# Mutating a nanobody against a Bacillota protein

A phenylalanine, set between glutamates on a helix and next to a strand, marks this binding site. The target is a cytoplasmic protein from unclassified Bacillota, possibly just one domain of it, and the binder is a nanobody. All structures and outcomes here are computed, not measured.

Target sequence: MRVAVSVFDLHIPGVTSLKGKRKVIKSLIHRLRNRFNLSVSEIGYQDLWQRAELGMAVVCYNGAGTDSILEQIFTFIEAENGIEIIATRSEHY

Starting nanobody: EVQLVESGGGLVQTGDSLRLSCAASGSTSAILSMAWFRQAPGKQRELVARVSRAGDLKYADFAKVRFTISRDTAKQTVYLQMSSLRPEDTAVYYCAVWITARTYWGQGTQVTVSS

Structure prediction before any mutation:
Amino acid sequence: MRVAVSVFDLHIPGVTSLKGKRKVIKSLIHRLRNRFNLSVSEIGYQDLWQRAELGMAVVCYNGAGTDSILEQIFTFIEAENGIEIIATRSEHY
Amino acid sequence: EVQLVESGGGLVQTGDSLRLSCAASGSTSAILSMAWFRQAPGKQRELVARVSRAGDLKYADFAKVRFTISRDTAKQTVYLQMSSLRPEDTAVYYCAVWITARTYWGQGTQVTVSS
């Protein structure tokens, strides 16, 4: 059994308020939870209008499985209109 | 591990064109996405354009009309064709590559557009 944790640093260039950013991020988190079996939360930049840091954790049988799930999550987020991935980092346990 | 080499920057005049190149080497078979970012002095680093493994393109609003991203998969090289350059395009341009939830950055190439 392996656990991967990952942090996604996101830019949301089209929002003009904190309320607007929170709506976008809440929608993204909801869709992630519907598509993937993961734990996910906004963990940084809560007070910035166009920035968000998402923390997530995934479990799989092995390290290759956790990497595959993270790649699918990356592809899902990358395809979202109005959300840009700035950077990612991951740790495995 | 991936190494990135950017080239093509320089000093040009308003209205000129430039083509930036970023060649990826090393363990490149797992590249998920390649992109160009830029950072002007005193500003945050911002996306210019991105191309996914599947060939899907994404552009920042300021780049949609004047800039074109493309990728040569055989060479694992991403290009940014910039046209109708303006002084506000002056910045260090960075290549970025995503592999297995990890981001690699190039050293940056300076683009300076004089009036």
């Amino acid at each position: 059994m392996r656990v991967a944790v990952s942090v996604f640093d996101l830019h949301i260039p089209g929002v003009t308020s904190l309320k607007g950013k929170r709506k976008v991020i809440k929608s993204l988190i909801h869709r992630l939870r519907n598509r993937f079996n993961l734990s996910v939360s906004e963990i940084g930049y809560q007070d910035l209008w166009q920035r968000a840091e998402l923390g997530m954790a995934v479990v799989c049988y092995n390290g290759a499985g956790t990497d595959s799930i993270l790649e699918q999550i990356f592809t899902f987020i990358e395809a979202e209109n109005g959300i840009e991935i700035i950077a990612t980092r991951s740790e495995h346990y | 591990e991936v190494q990135l080499v950017e080239s093509g920057g320089g000093l040009v005049q308003t209205g000129d064109s430039l083509r930036l190149s970023c060649a990826a080497s090393g363990s490149t078979s797992a590249i998920l996405s390649m992109a160009w970012f830029r950072q002007a002095p005193g500003k945050q680093r911002e996306l210019v354009a991105r191309v996914s493994r599947a060939g899907d393109l994404k552009y920042a609003d300021f780049a949609k009309v004047r800039f074109t991203i493309s990728r040569d998969t055989a060479k694992q090289t991403v290009y940014l064709q910039m046209s109708s350059l303006r002084p506000e395009d002056t910045a260090v341009y960075y290549c970025a590559v995503w592999i297995t939830a990890r981001t690699y950055w190039g050293q940056g190439t300076q683009v300076t557009v004089s009036s």

Numbering runs sequentially along each chain, not by an antibody scheme. In the starting model, the binder's CDR1 and CDR2 loops face the target helix around Phe74 and Glu78, while CDR3 runs beside the target strand near Thr88. Each trial mutates the template, meaning the best nanobody so far, and is compared with it.

## Trial 1: Leu32→Tyr

Problem: What does Leu32→Tyr do in CDR1?

Solution: The mutant is less likely to bind, by the model. Tyrosine rests against target Glu71 and Phe74 just as leucine does, so the contacts do not explain the drop.

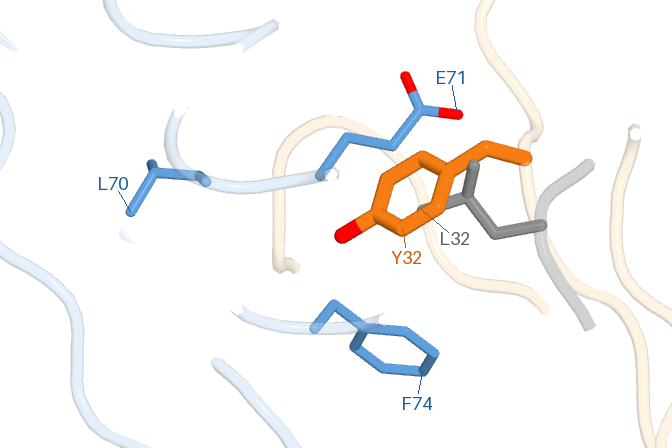
Leu32→Tyr beside Leu70, Glu71 and Phe74, with the old side chain gray, the new one orange and target residues blue. These views use one predicted model apiece and draw its polar contacts as dashes; the text counts only contacts that most of the models share.

## Trial 2: Ser52→Arg

Problem: How does Ser52→Arg fare in CDR2, near an acidic target residue?

Solution: Predicted binding becomes less likely. Serine only grazes target Glu78; arginine lies against it but forms no salt bridge. Binder Lys58 gains a salt bridge to target Glu84, and binder Trp105 reaches target Ile86, yet the added contacts bring no net benefit.

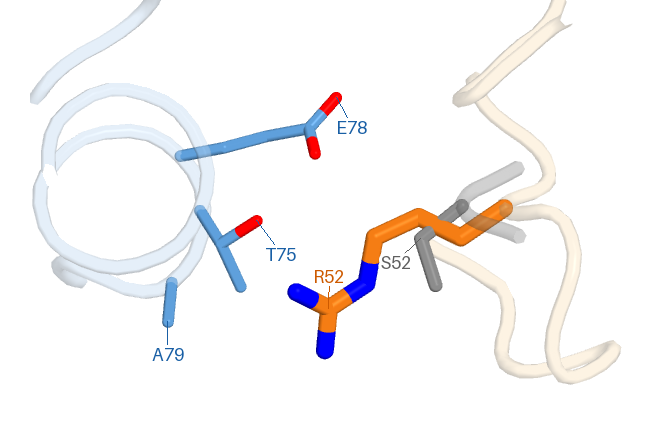
Ser52→Arg with target Thr75, Glu78 and Ala79.

## Trial 3: Thr100→Ile

Problem: What follows from Thr100→Ile in CDR3?

Solution: By the model, binding is far less likely. Threonine sits against target Asp67, whereas isoleucine yields no reliable placement of the nanobody. Its extra bulk may not fit there.

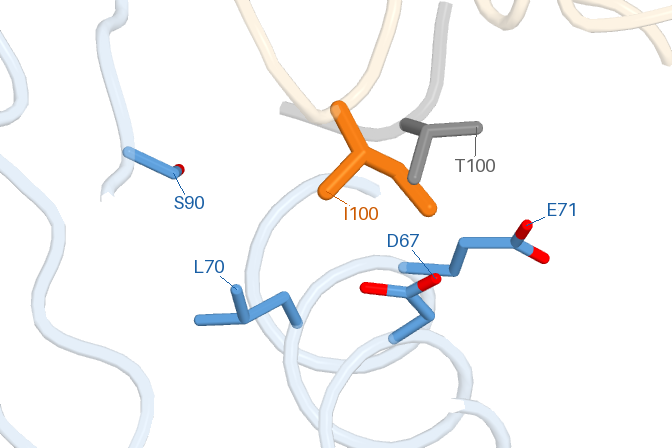
Thr100→Ile with target Asp67, Leu70, Glu71 and Ser90.

## Trial 4: Ser52→Val

Problem: How does the small, nonpolar substitution Ser52→Val compare?

Solution: It is less likely to bind, by the model. Valine, like serine, just brushes target Glu78. Elsewhere, binder Ser33 loses its hydrogen bond to Glu78 and binder Trp98 leaves target Ile85, hinting that the branched side chain disturbs its surroundings.

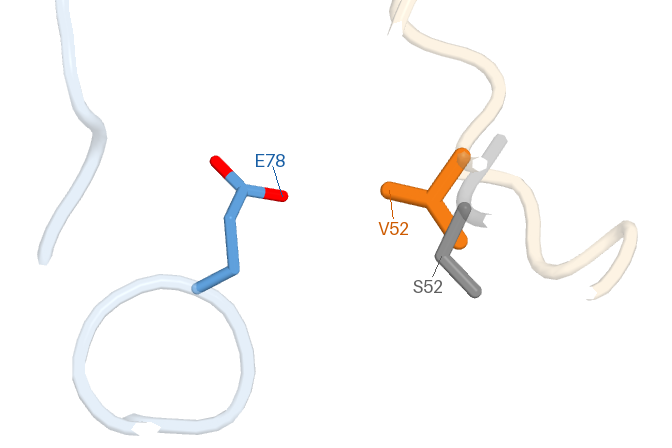
Ser52→Val near target Glu78.

## Trial 5: Arg50→Leu

Problem: What happens when Arg50→Leu removes a charge from CDR2?

Solution: The modelled chance of binding falls sharply. Arginine lies against target Glu78, forms a salt bridge with it and hydrogen-bonds to the backbone of target Ile85, linking helix and strand. Leucine can make neither polar interaction, which probably explains why no dependable complex emerges.

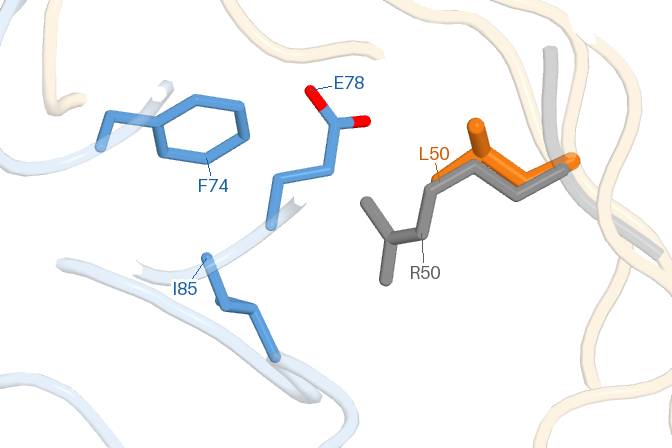
Arg50→Leu with target Phe74, Glu78 and Ile85.

## Trial 6: Leu32→Lys

Problem: What does Leu32→Lys do next to a target glutamate?

Solution: The model makes this nanobody less likely to bind. Leucine's contacts with target Glu71 and Phe74 give way to an uncertain pose. Although lysine could in principle pair with Glu71, its charge may suit the neighboring ring poorly.

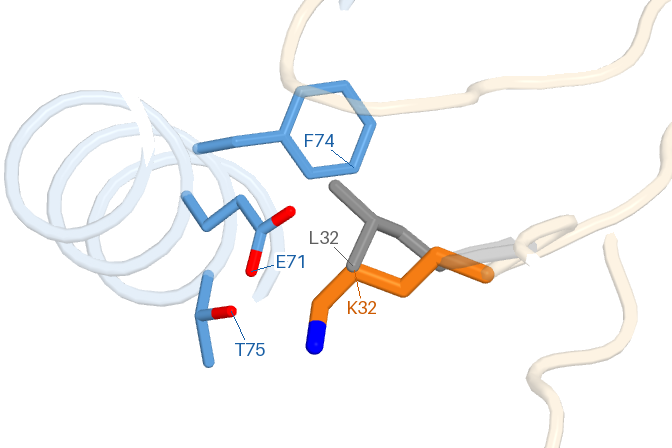
Leu32→Lys with target Glu71, Phe74 and Thr75.

## Trial 7: Ser52→Asp

Problem: How does adding an acid through Ser52→Asp play out?

Solution: Binding is predicted to be less likely. Serine's light touch on target Glu78 is replaced by a complex the model cannot settle. Repulsion between the carboxylates is plausible, though positive and neutral replacements also fall short here.

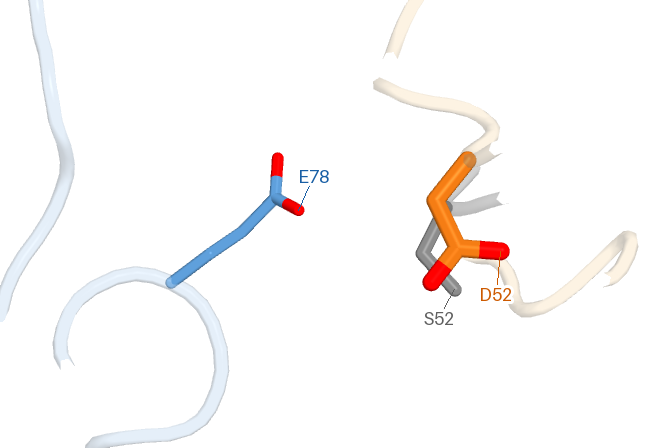
Ser52→Asp near target Glu78.

## Trial 8: Ala101→Gln

Problem: What comes of lengthening a CDR3 side chain with Ala101→Gln?

Solution: This mutant is more likely to bind, by the model, and becomes the template. Alanine touches target Leu70 and hydrogen-bonds through its backbone to target Thr88. Glutamine instead makes a backbone-to-backbone hydrogen bond with target Ser90. The loop apparently resettles along the strand, but the side chain's own role is unclear.

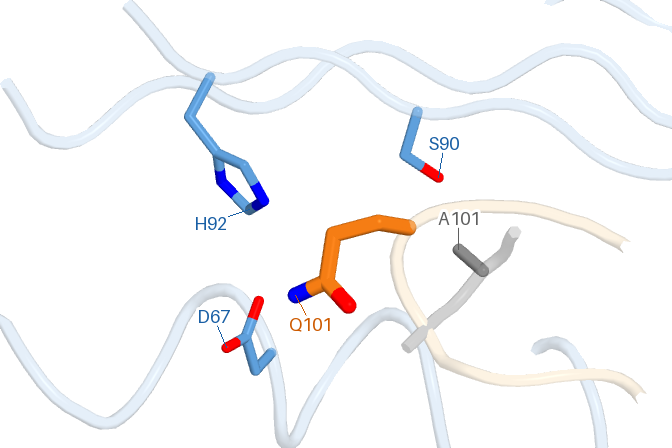
Ala101→Gln with target Asp67, Ser90 and His92, the old binder overlaid on the new pose.

## Trial 9: Arg50→Glu

Problem: What is the effect of the charge reversal Arg50→Glu?

Solution: The result is less likely to bind, by the model. The links to target Glu78 and Ile85 disappear and the nanobody docks differently, with glutamate forming a salt bridge to target Arg51 while close to the like charge of target Asp9. Repulsion from Glu78 may drive the move.

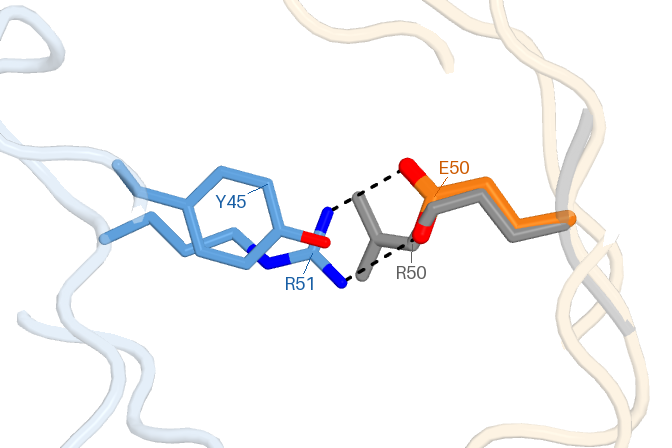
Arg50→Glu with target Tyr45 and Arg51, the old binder overlaid on the new pose.

## Trial 10: Leu32→Phe

Problem: How does Leu32→Phe compare with the template?

Solution: The model finds binding more likely, and the mutation is carried forward. Phenylalanine keeps leucine's contacts with target Glu71 and Phe74. Binder Arg50 now touches Phe74 too, and binder Leu47 gains a backbone hydrogen bond to target Glu84. In exchange, binder Ser33 and Thr103 each give up a hydrogen bond, to target Glu78 and Thr88 respectively, and binder Trp98 leaves target Ile85. Since tyrosine does worse than leucine, the spot seems to favor a ring without a hydroxyl.

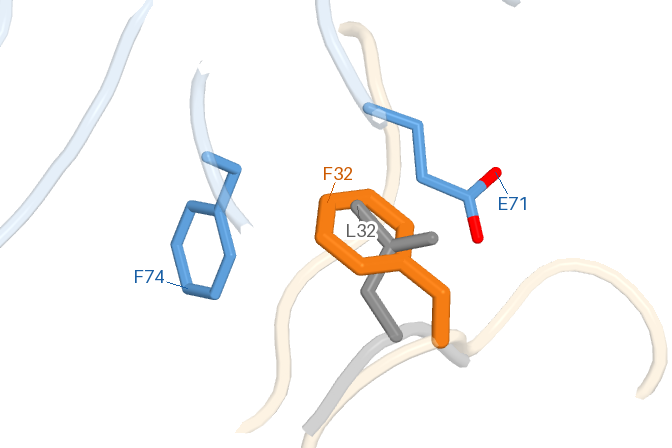
Leu32→Phe with target Glu71 and Phe74.

## Trial 11: Trp98→Phe

Problem: What does the smaller ring of Trp98→Phe do in CDR3?

Solution: It leaves the nanobody less likely to bind, by the model. Tryptophan contacts target Phe74 and Thr88; phenylalanine keeps Phe74 and exchanges Thr88 for Ile86 and Ala87. Binder Thr103 regains its hydrogen bond to Thr88, so no simple loss of contact explains the outcome.

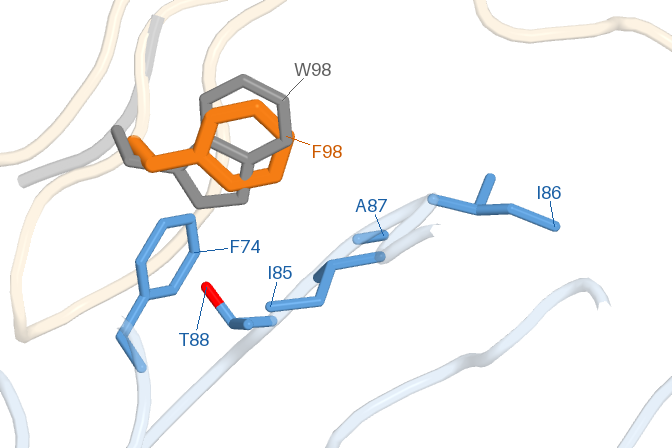
Trp98→Phe with target Phe74, Ile85, Ile86, Ala87 and Thr88.

## Trial 12: Gln101→Asn

Problem: What happens when Gln101→Asn shortens the side chain by one carbon?

Solution: Predicted binding is far less likely. The backbone hydrogen bond with target Ser90 survives, while binder Trp98 loses touch with target Thr88. That modest difference hardly accounts for so large a fall.

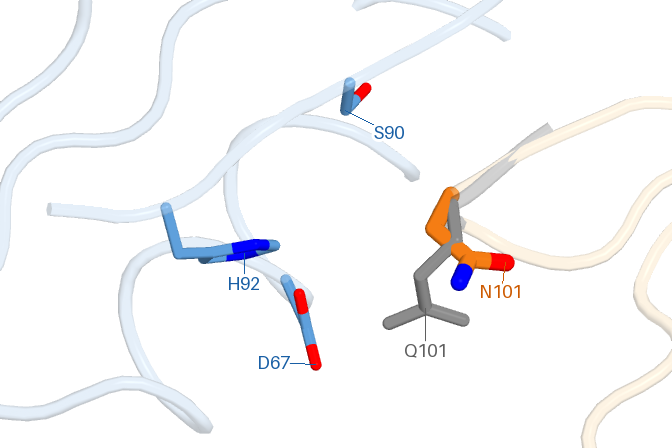
Gln101→Asn with target Asp67, Ser90 and His92.

## Trial 13: Arg50→His

Problem: How does the nanobody respond to Arg50→His?

Solution: It is much less likely to bind, by the model. Arginine touches target Phe74 and pairs with target Glu78, but the histidine mutant has no trustworthy pose. Shorter and mostly uncharged at neutral pH, histidine probably cannot sustain the salt bridge.

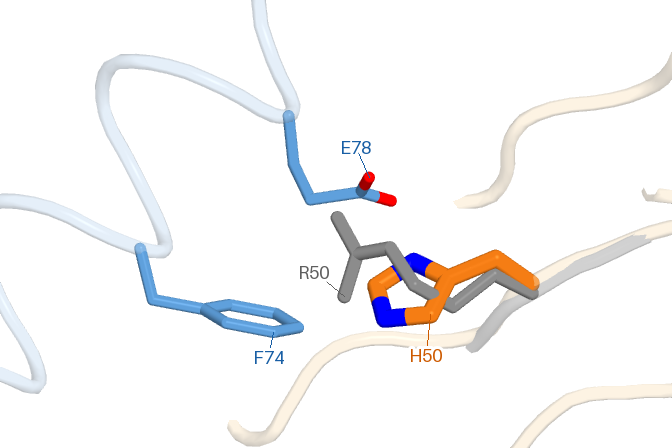
Arg50→His with target Phe74 and Glu78, the variant overlaid on the earlier design's pose.

## Trial 14: Gln101→Tyr

Problem: What does Gln101→Tyr bring to CDR3?

Solution: By the model, the mutant is far less likely to bind. Tyrosine keeps the backbone bond with target Ser90, nestles against target Asp67, Ser90 and His92, and hydrogen-bonds to Asp67. Meanwhile binder Arg50 parts from target Phe74. Local gains may come at the expense of the wider fit, though the contacts leave the size of the drop unexplained.

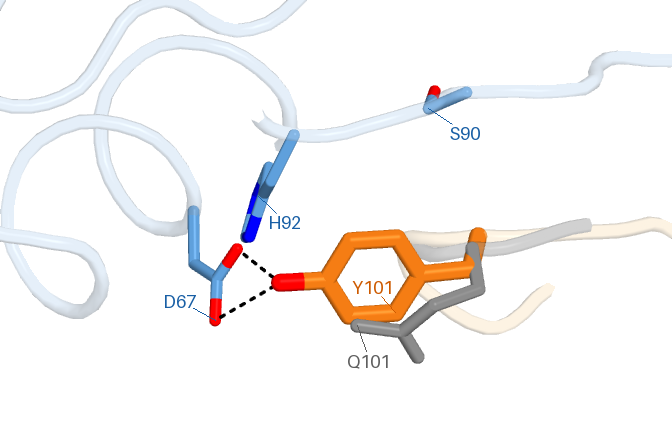
Gln101→Tyr with target Asp67, Ser90 and His92.

## Trial 15: Phe32→Trp

Problem: What follows from enlarging the CDR1 ring with Phe32→Trp?

Solution: Binding becomes less likely in the model. Tryptophan adds target Leu70 to Glu71 and Phe74, and binder Ser33 and Trp98 recover their links to target Glu78 and Ile85. However, binder Thr100 loses Leu70, and the Arg50 and Leu47 contacts that arrived with phenylalanine vanish. The larger ring seems to shift how the binder sits.

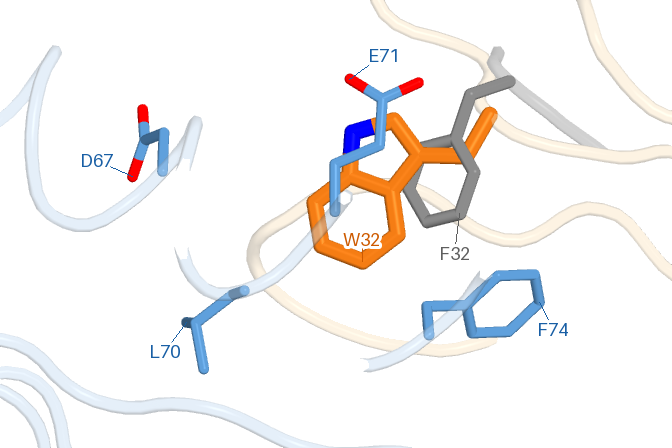
Phe32→Trp with target Asp67, Leu70, Glu71 and Phe74.

## Trial 16: Trp98→Tyr

Problem: How does Trp98→Tyr fare between the target's helix and strand?

Solution: The mutant is more likely to bind, by the model, and takes over as the template. Tyrosine keeps target Phe74, trades Thr88 for Ile86 and hydrogen-bonds to the Ile86 backbone. Binder Gln44 now touches target His11 and hydrogen-bonds to target Arg51, while binder Thr103 bonds to Thr88 again. Phenylalanine at 98 also reaches Ile86 and restores the Thr103 bond, so tyrosine's hydroxyl probably makes the difference.

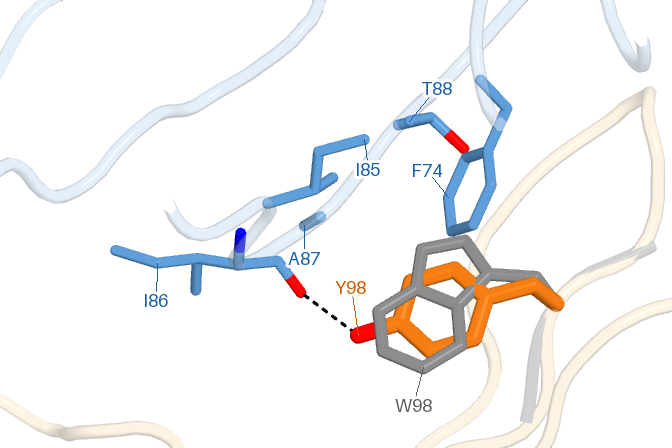
Trp98→Tyr with target Phe74, Ile85, Ile86, Ala87 and Thr88.

## Trial 17: Thr100→Val

Problem: What does swapping a hydroxyl for a methyl in Thr100→Val do?

Solution: Binding is about as likely as before, by the model, and the template keeps threonine. Both residues touch target Asp67 and Leu70 and hydrogen-bond through the backbone to target Ser90. Given isoleucine's result in the starting design, size appears to matter more than polarity.

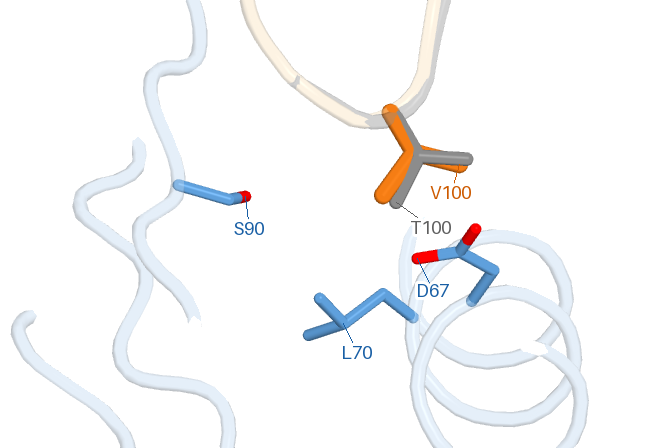
Thr100→Val with target Asp67, Leu70 and Ser90.

## Trial 18: Arg50→Leu

Problem: How does Arg50→Leu behave in the current template?

Solution: The model again makes binding far less likely. Leucine still touches target Glu78, but the salt bridge, the Phe74 contact and the bond to the Ile85 backbone are gone. Binder Gln44 also releases target His11 and Arg51, and binder Leu47 loses its bond to target Glu84, suggesting that arginine helps seat the framework.

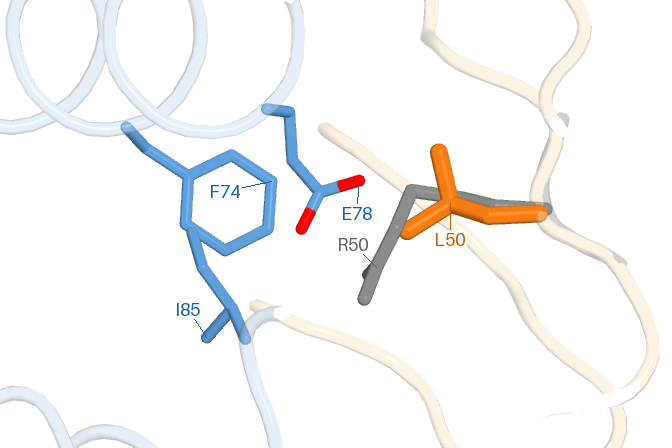
Arg50→Leu with target Phe74, Glu78 and Ile85.

## Trial 19: Arg50→Tyr

Problem: What comes of installing a polar ring with Arg50→Tyr?

Solution: This nanobody is far less likely to bind, by the model. Tyrosine lies against target Glu78 but loses the same interactions as leucine, including those of binder Gln44 and Leu47. Bulk and a hydroxyl apparently cannot replace a long, positive side chain.

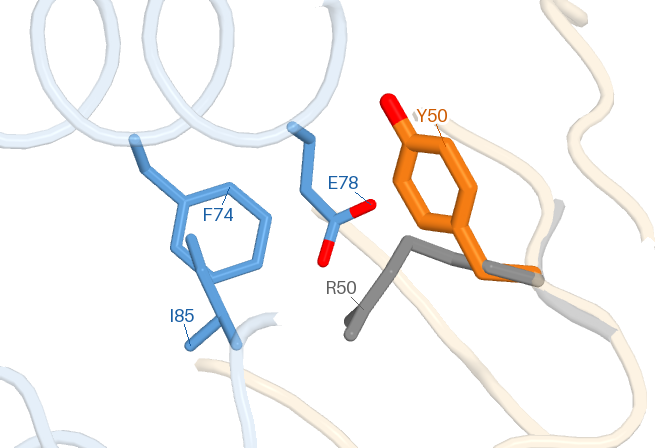
Arg50→Tyr with target Phe74, Glu78 and Ile85.

## The final design: Leu32→Phe + Trp98→Tyr + Ala101→Gln

The best design carries Leu32→Phe + Trp98→Tyr + Ala101→Gln. By the model, it is far more likely to bind than the starting nanobody, and its interface is predicted with confidence.

Final nanobody: EVQLVESGGGLVQTGDSLRLSCAASGSTSAIFSMAWFRQAPGKQRELVARVSRAGDLKYADFAKVRFTISRDTAKQTVYLQMSSLRPEDTAVYYCAVYITQRTYWGQGTQVTVSS

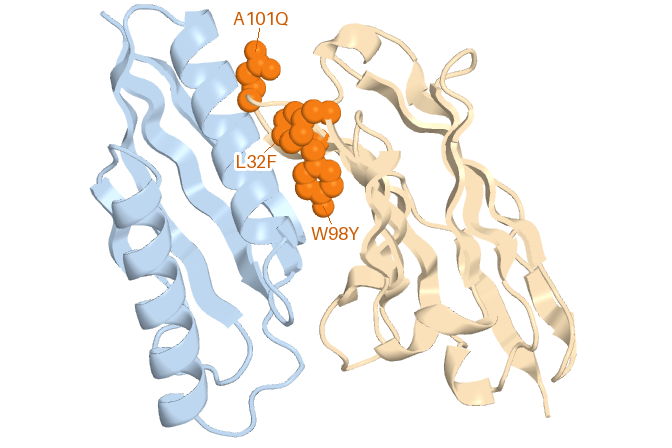
The whole final complex, with the target pale blue, the binder pale orange and the mutated side chains as orange spheres.

## What this target wants from a binder

On the target helix, the predictions favor aromatic rings around Phe74 and positive partners for the glutamates. Binder Phe32 covers Phe74, while binder Arg50 pairs with Glu78 and bonds to the target's Ile85 backbone. Binder Arg53 and Lys58, never mutated, add a salt bridge to target Glu71 and hydrogen bonds to the target backbone, respectively.

Along the target strand, they favor backbone hydrogen bonding: binder Tyr98 with Ile86, Thr103 with Thr88, and Thr100 and Gln101 with Ser90. Position 98 does best with tyrosine, 100 with a small branched residue, and 101 with glutamine, for reasons the contacts leave open.

The predictions argue against replacing Arg50, and against arginine, valine or aspartate at 52, tyrosine, tryptophan or lysine at 32, phenylalanine at 98, isoleucine at 100, and asparagine or tyrosine at 101. They favor side chains that suit the whole interface over those that merely add local contacts.